User: I'm looking at an 80-residue minibinder designed against a DUF1318 domain-containing protein from Hymenobacter.

The target sequence is: MKLFITASLLVVLIGTSCQHDSATAQPGGGTYATAASLTIEAADFVDESAREAARLAYAEEVLRRKSTRQLPSHLRRRRYQALKVLHKYRTTGQVVVPAAAPGLLDPEGRPAALGYLMQQTGRPDLPAQLDRQYHAPLSAIDDAALRHWVRMSGLTMEECAMIQGAR

The starting binder is: NLTEEEKEELREFIIERIEDTIELMILVAKDIVKNIKKIKNDKTSKSEKQEAISDIKRQLNILMEDTEELIQLIKMLKAL

Predicted structure:
């Protein structure tokens, strides 16, 4: 877990370093600009995917550190299971960055983190239902099915919004 | 000042909480076993072994907290 976060930080630092490269133009500026362009494109692609995975790794760590003594035991169990699903998503799944509100699925039907949680915990239909019905951030949605799923997840709406990441 | 009916309702509630706590402990224990197997597997990378060790530490802390709660629930049940 710490190594994954460290690798993500290295990618961010490399992206920041690209500004220094533009200050050191070489003879044959076309070749240098082309190499810098390819480096920037590769860094942008890796940065987007790595930033989202790193964000989810951080969210998972925050959620695992929170005390759950005040939750009923069945919700503590469901929370434990949900965090295992989140871990699987961010390490073995195709991580999707939410682009729309709420953005539980991308246009190709691939789930973002919270959409994946819903699919794996008994509501495979809910992400598409919410994306069709609402065009607002998750925290602004007043929906009975969403409230029920959140209440039974062992997570708060705020924690679900942190996992979702948009907005 | 609780009636016998109210005491029985509380007993049932406490027993339900005990059962839920034990179910979580079983789930966590199964995951600890999986992580131990991962650590013992020659094909597991060093970084994966370190992650598994970190997970076991967190899981053991969960078991400690569940044990403390189980003890408190049993004390409450005996008081009724």
């Amino acid at each position: 877990m710490k190594l994954f976060i460290t690798a993500s930080l290295l990618v961010v630092l490399i992206g920041t370093s690209c500004q220094h490269d533009s200050a050191t133009a070489q003879p044959g500026g076309g070749t240098y600009a082309t190499a810098a362009s390819l480096t920037i494109e590769a860094a942008d692609f890796v940065d987007e995917s790595a930033r989202e995975a790193a964000r989810l790794a951080y969210a998972e760590e925050v959620l695992r550190r929170k005390s759950t003594r005040q939750l009923p035991s069945h919700l503590r169990r469901r929370r434990y299971q949900a965090l295992k699903v989140l871990h699987k998503y961010r390490t073995t799944g195709q991580v999707v960055v939410p682009a729309a509100a709420p953005g539980l699925l991308d246009p190709e039907g691939r789930p973002a983190a919270l959409g994946y949680l819903m699919q794996q915990t008994g509501r495979p239909d809910l992400p598409a239902q919410l994306d069709r019905q609402y065009h607002a951030p998750l925290s602004a949605i007043d929906d009975a099915a969403l409230r029920h799923w959140v209440r039974m997840s062992g997570l708060t709406m705020e924690e679900c919004a942190m996992i979702q990441g948009a907005r | 000042n609780l009636t016998e009916e109210e005491k029985e309702e509380l007993r049932e509630f406490i027993i339900e909480r005990i059962e839920d706590t034990i179910e979580l402990m079983i789930l966590v224990a199964k995951d600890i076993v999986k992580n131990i197997k991962k650590i013992k597997n020659d094909k597991t990378s060093k970084s994966e072994k370190q992650e598994a060790i970190s997970d076991i530490k967190r899981q053991l802390n969960i078991l400690m907290e569940d044990t403390e709660e189980l003890i408190q629930l049993i004390k409450m049940l005996k008081a009724l």

How does the design sit on the target?

Expert: The structures and binding effects here all come from computation, not measurement, so they may be mistaken. Two binder helices lie against a mostly helical, arginine-rich patch of the target.

On the first helix, binder L24, L27 and V28 pack along a stretch formed by target R76, R77, Y80 and Q81. Binder D20 and E23 form salt bridges with target R77, and binder D31 forms one with target K84, while binder R17 lies near target R76. On the second helix, binder Q59 and I62 meet target Y80, and binder R58 sits between target E61 and R64. Further along, binder acids pair with target R69 and R76.

Each mutant is compared with the reference, meaning the best design up to that point.

User: What does T21R do to the binder?

Expert: The modelled interface deteriorates. Binder T21, on the first helix, hydrogen-bonds to target S73. With arginine there, the prediction no longer settles on a reliable arrangement, so the new contacts are unknown. A long, positive side chain probably fits poorly so near target R76.

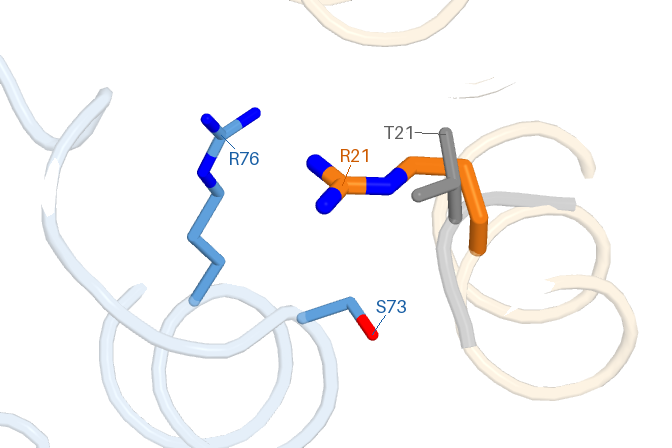
Binder mutation T21R beside target S73 and R76, with the old side chain in gray, the new one in orange and target residues in blue. Each close-up shows one of several predicted models, with close polar atoms joined by dashes; the text goes by what most predictions agree on, which may be fewer bonds.

User: What about R17E?

Expert: This mutant scores far above the starting design. Binder R17, one turn earlier on the same helix, holds a positive charge close to target R76. Glutamate instead packs against target P72 and S73 and hydrogen-bonds to the backbone of S73 and to H74. The gain likely comes from both removing a repulsion and supplying a hydrogen-bond acceptor. R17E becomes the reference.

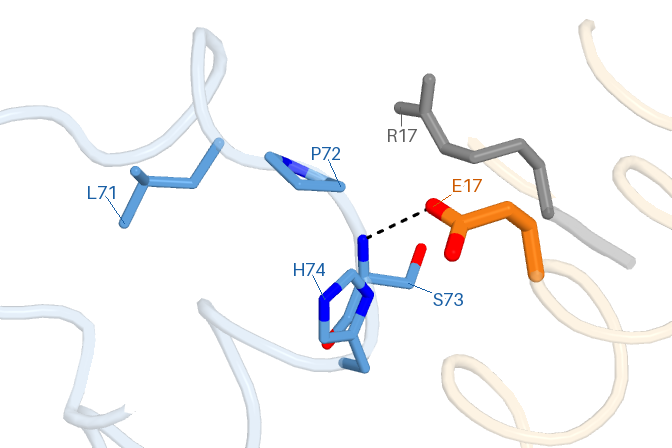
Binder mutation R17E with target P72, S73 and H74.

User: How does D31A+I62P fare?

Expert: The modelled interface deteriorates sharply. In the reference, binder D31 hydrogen-bonds to target Y80, forms a salt bridge with target K84 and packs against both. Binder I62 also rests on target Y80, from the other helix. The mutant has no dependable placement. Alanine cannot make the polar contacts and proline tends to disrupt helices, so either could be responsible.

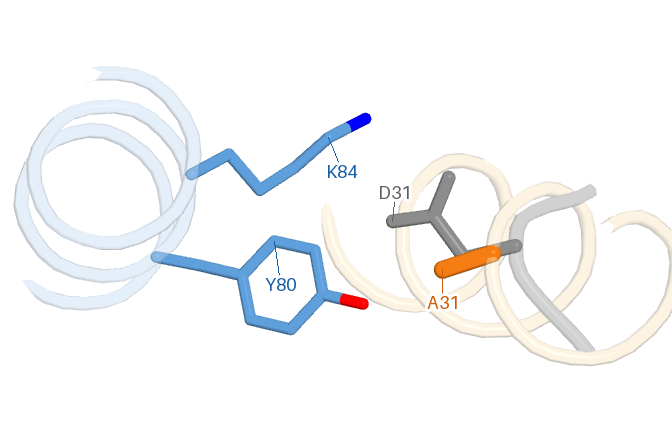
Binder mutation D31A near target Y80 and K84, with the mutant overlaid on the reference pose.

User: And E51I?

Expert: It scores level with the reference. Binder E51, early in the second helix, only grazes target H87 and R90 in this design, and isoleucine makes no lasting contact. There seems to be little to lose here at this stage, and nothing for a hydrophobic side chain to gain. The reference keeps E51.

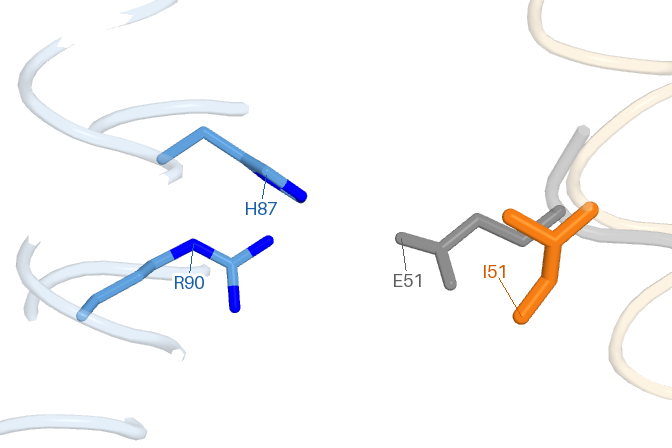
Binder mutation E51I with target H87 and R90.

User: What happens with D31N+L73F?

Expert: The pair scores far below the reference, and its position on the target is uncertain. Asparagine is about the size of binder D31 but lacks the charge for a salt bridge with target K84. Binder L73, on the second helix, just brushes target S73, and phenylalanine adds bulk there. The lost charge is a plausible cause, but the two effects cannot be separated.

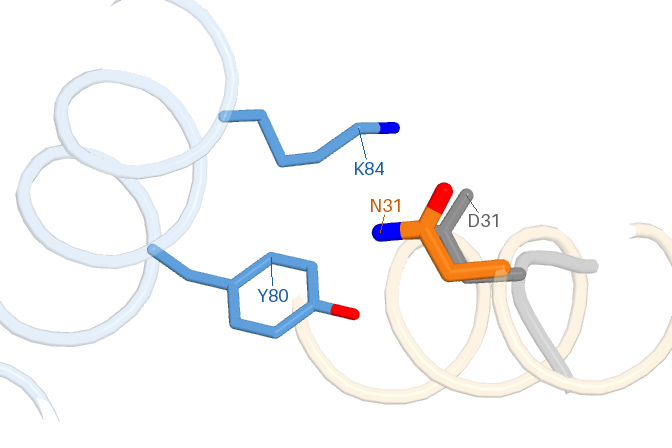
Binder mutation D31N near target Y80 and K84, superimposed on the reference pose.

User: What about D31E by itself?

Expert: The modelled interface deteriorates greatly, with no trustworthy pose. Glutamate keeps the charge of binder D31 but extends it by a methylene group, so charge alone is not enough. I infer that aspartate has just the reach to serve target Y80 and K84 together. That would also fit the alanine and asparagine mutants, although each carries another mutation.

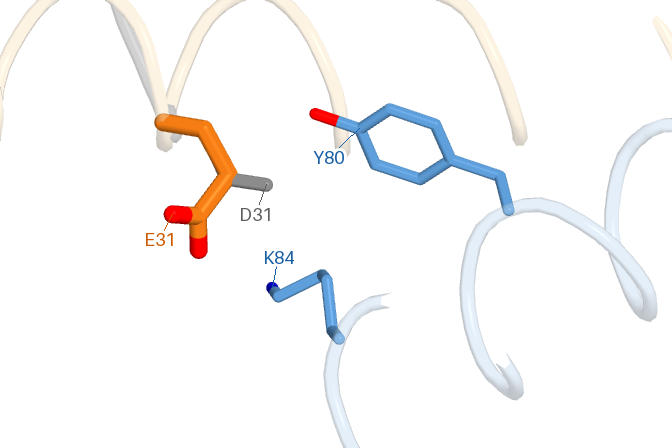
Binder mutation D31E, laid over the reference pose beside target Y80 and K84.

User: How does E23Y+L24E compare?

Expert: It scores far below the reference. On the first helix, binder E23 forms a salt bridge with target R77, and binder L24 packs against target R76, R77 and Y80. The prediction cannot place the mutant with confidence. Tyrosine gives up the salt bridge, while glutamate puts a charge where leucine probably covers the aromatic ring and the nonpolar stems of the arginines. Either change could be costly.

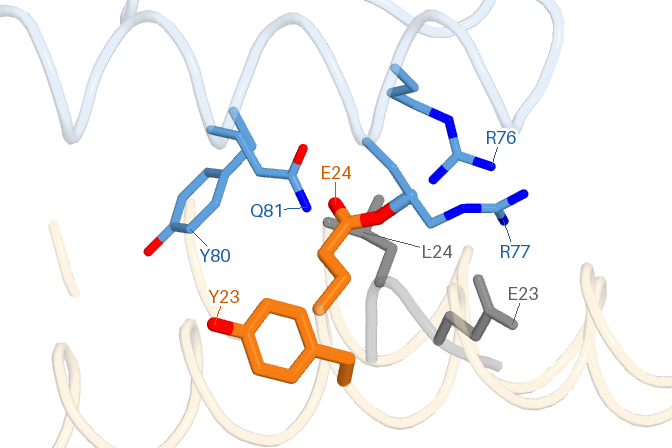
Binder mutations E23Y+L24E with target R76, R77, Y80 and Q81.

User: What is the effect of R58W?

Expert: The modelled interface improves. Binder R58, in the middle of the second helix, has a salt bridge with target E61, but also lies against the like-charged target R64. Tryptophan gives up the salt bridge and packs against target R64, Y80, L83 and K84. Its broad ring seems to suit this surface of nonpolar groups and long basic side chains, and it removes the repulsion.

The binder also shifts. Binder E17 trades its hydrogen bond to target H74 for an added one to S73, and both it and binder D20 lose their packing on S73. New hydrogen bonds link binder T21 to target R76 and binder E51 to target H87. The reference is now R17E+R58W.

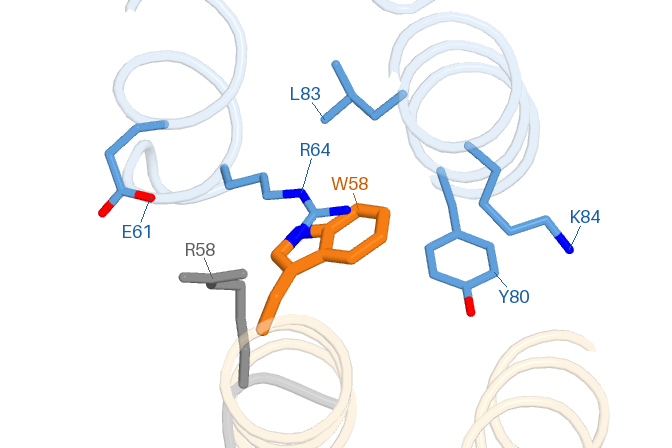
Binder mutation R58W among target E61, R64, Y80, L83 and K84.

User: What does L24Q give?

Expert: A mutant that scores below the reference. Binder L24 sits snugly against target R76, R77 and Y80, whereas glutamine hardly reaches them. The pose moves: binder D31 gains packing on target K84, but binder I62 leaves target Y80 and binder E51 loses its hydrogen bond to target H87. Because this mutation stands alone, it supports the idea that position 24 needs nonpolar packing.

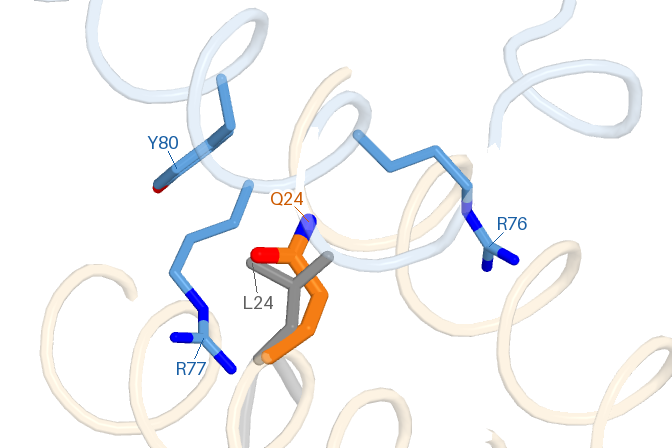
Binder mutation L24Q with target R76, R77 and Y80.

User: And I62P alone?

Expert: The modelled interface deteriorates severely. Proline still touches target Y80, as binder I62 does, so the losses appear elsewhere. Binder L24 comes off target Y80, and the salt bridges from binder E23 to target R77 and from binder E51 to target R90 disappear. Proline has no backbone NH to donate and probably distorts the second helix. This makes it a credible cause of the D31A+I62P result, leaving the alanine's own effect unknown.

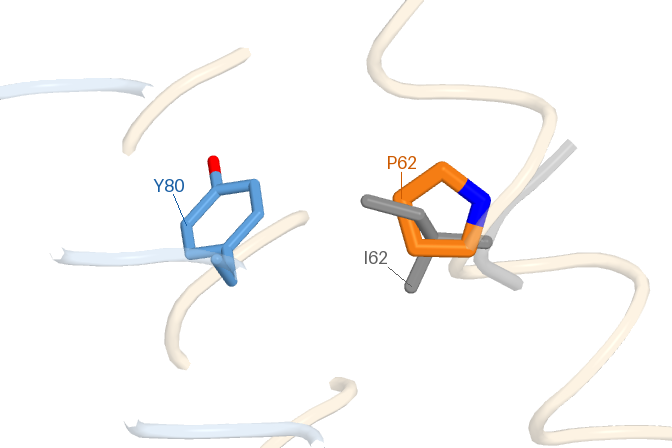
Binder mutation I62P next to target Y80.

User: Does S54K change anything?

Expert: It scores about the same as the reference. Binder S54, on the second helix, has only a glancing contact with target R64, and so does lysine. The hydrogen bond from binder E51 to target H87 is lost without evident cost. Position 54 appears peripheral, and the mutation is not kept.

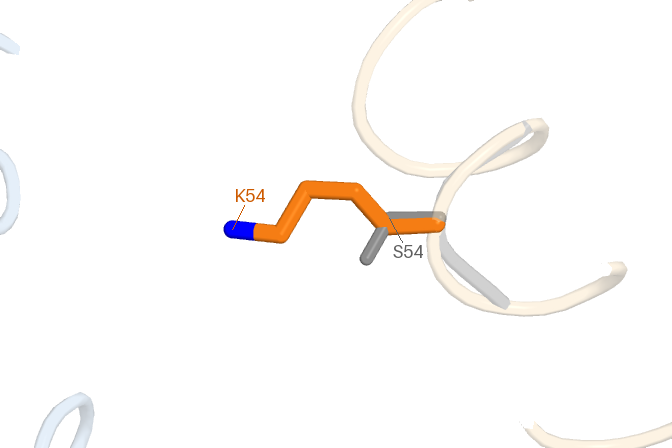
Binder mutation S54K, with the reference overlaid on the mutant's pose and no target residue near enough to draw.

User: How about L24N+E65Q?

Expert: Here the modelled interface deteriorates. Asparagine at binder position 24 hydrogen-bonds to target R77 and the backbone of S73, but of leucine's packing partners it keeps only R77. Binder E65, on the second helix, hydrogen-bonds to S67 and T68 in a target loop and packs against its S67 and R69. Glutamine retains only the bonds to T68. Binder E51 also loses its salt bridge with target R90.

The result agrees with L24Q in suggesting that polar groups do not replace leucine's packing, though the looser hold on the loop may contribute too.

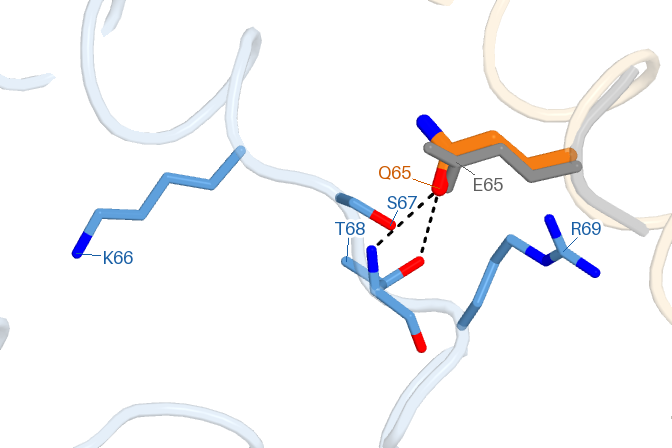
Binder mutation E65Q beside target S67, T68 and R69.

User: What comes of V28D+D66Q?

Expert: This pair scores far below the reference and yields no convincing pose. Binder V28 packs against target Y80 from the first helix, and binder D66 forms a salt bridge with target R76 from the second. Aspartate brings a charge to a nonpolar contact, while glutamine removes one from an ion pair. Both look unfavorable, but neither is tested alone.

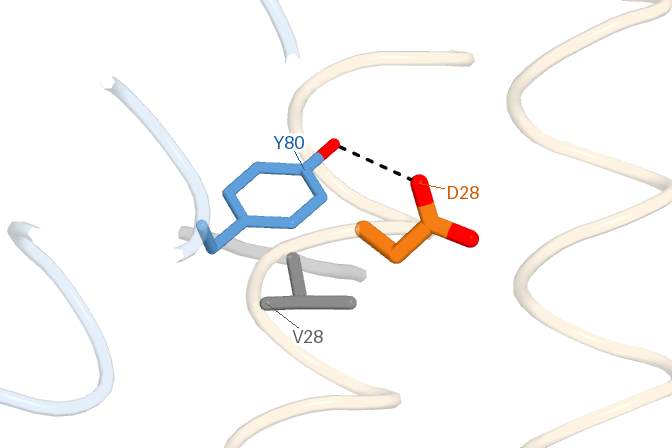
Binder mutation V28D next to target Y80.

User: What about E51R?

Expert: It scores below the reference. In the current pose, binder E51 packs against and hydrogen-bonds to target H87, and forms a salt bridge with target R90. Arginine keeps only the packing. Elsewhere, binder T21 switches from target R76 to S73 and binder L27 gains contact with target Q81, while binder W58 loses target K84 and binder E65 stops packing on target S67.

Since isoleucine makes no difference in the earlier reference, the trouble may be a positive charge near target R90, or the acid may matter more now that it is engaged.

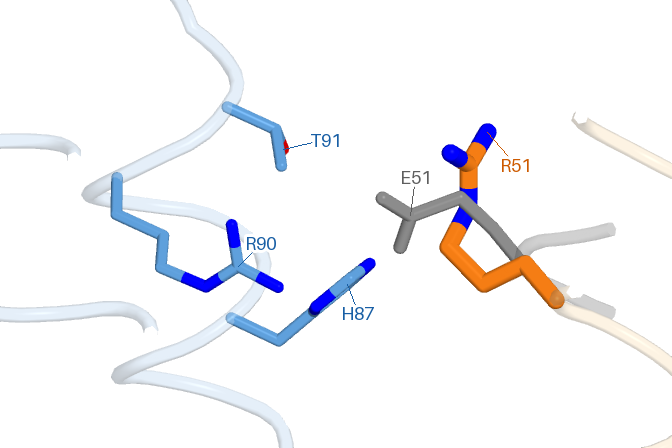
Binder mutation E51R with target H87, R90 and T91.

User: How does D55S+Q72E do?

Expert: The modelled interface improves. Both positions are on the second helix. Binder D55 has a salt bridge with target R64, which serine replaces with a hydrogen bond. Binder Q72 has no stable contact, and glutamate there only skims target R69. Meanwhile, binder E23 loses its salt bridge with target R77, and binder E51 its hydrogen bond to target H87.

These contacts do not explain the gain, and neither mutation can be credited alone. Both join R17E and R58W in the reference.

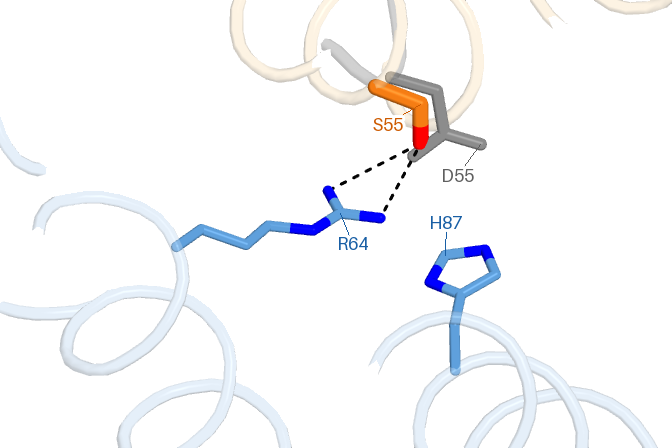
Binder mutation D55S near target R64 and H87.

User: What does I62V do?

Expert: The modelled interface is essentially unchanged. Valine packs against target Y80 just as binder I62 does, so the extra carbon of isoleucine seems dispensable. That fits the view that proline's problem here lies in the backbone. The reference retains I62.

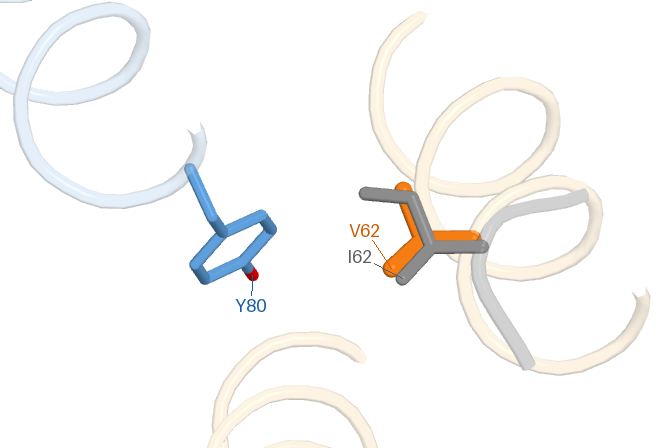
Binder mutation I62V beside target Y80.

User: And K34N?

Expert: The mutant scores on a par with the reference. At binder position 34, late in the first helix, neither lysine nor asparagine makes a persistent contact with the target, which probably explains the indifference. K34 stays.

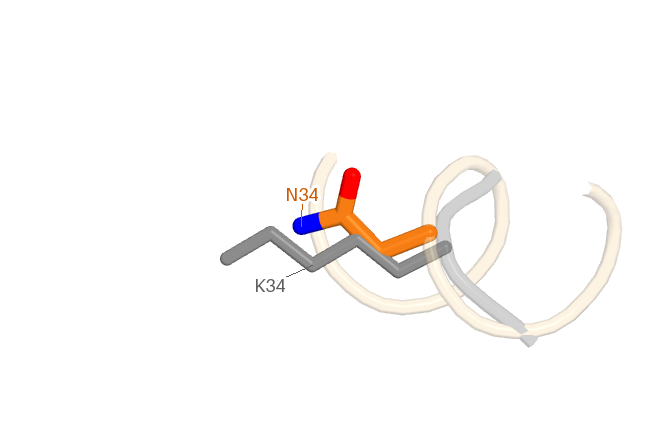
Binder mutation K34N, with no target residue close enough to show.

User: Which design is best overall?

Expert: R17E+D55S+R58W+Q72E, which scores far above the starting design and has a confidently predicted interface.

Its sequence is: NLTEEEKEELREFIIEEIEDTIELMILVAKDIVKNIKKIKNDKTSKSEKQEAISSIKWQLNILMEDTEELIELIKMLKAL

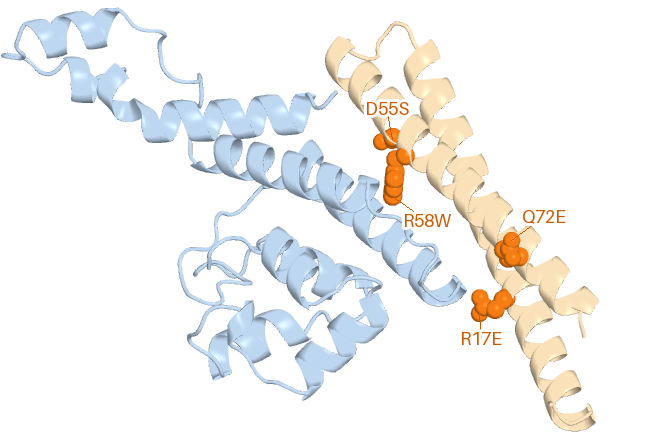
The final complex, with the target in pale blue, the binder in pale orange and the side chains that differ from the start as orange spheres.

User: So what does this target want from a binder?

Expert: The predictions favor a nonpolar center around target Y80, bordered by acidic and polar groups. In the binder, that center is leucine at 24, a broad aromatic such as tryptophan at 58 and isoleucine or valine at 62, supported by L27 and V28, with Q59 hydrogen-bonding to the tyrosine.

At the border, they favor binder glutamate at 17, facing target S73, and specifically aspartate at 31, linking target Y80 and K84. The best design also keeps binder T21 and D66 on target R76, binder E51 on target R90, and binder E65, E68 and E69 along the target loop from S67 to R69, though the evidence for these is less direct. Binder S55 and E72 are favored as a pair, while positions 34 and 54 tolerate the changes tried.

The predictions argue against arginine at binder positions 17, 21, 51 and 58, all near target arginines. They also disfavor a polar residue at 24, a longer acid at 31 and proline at 62, within the helix.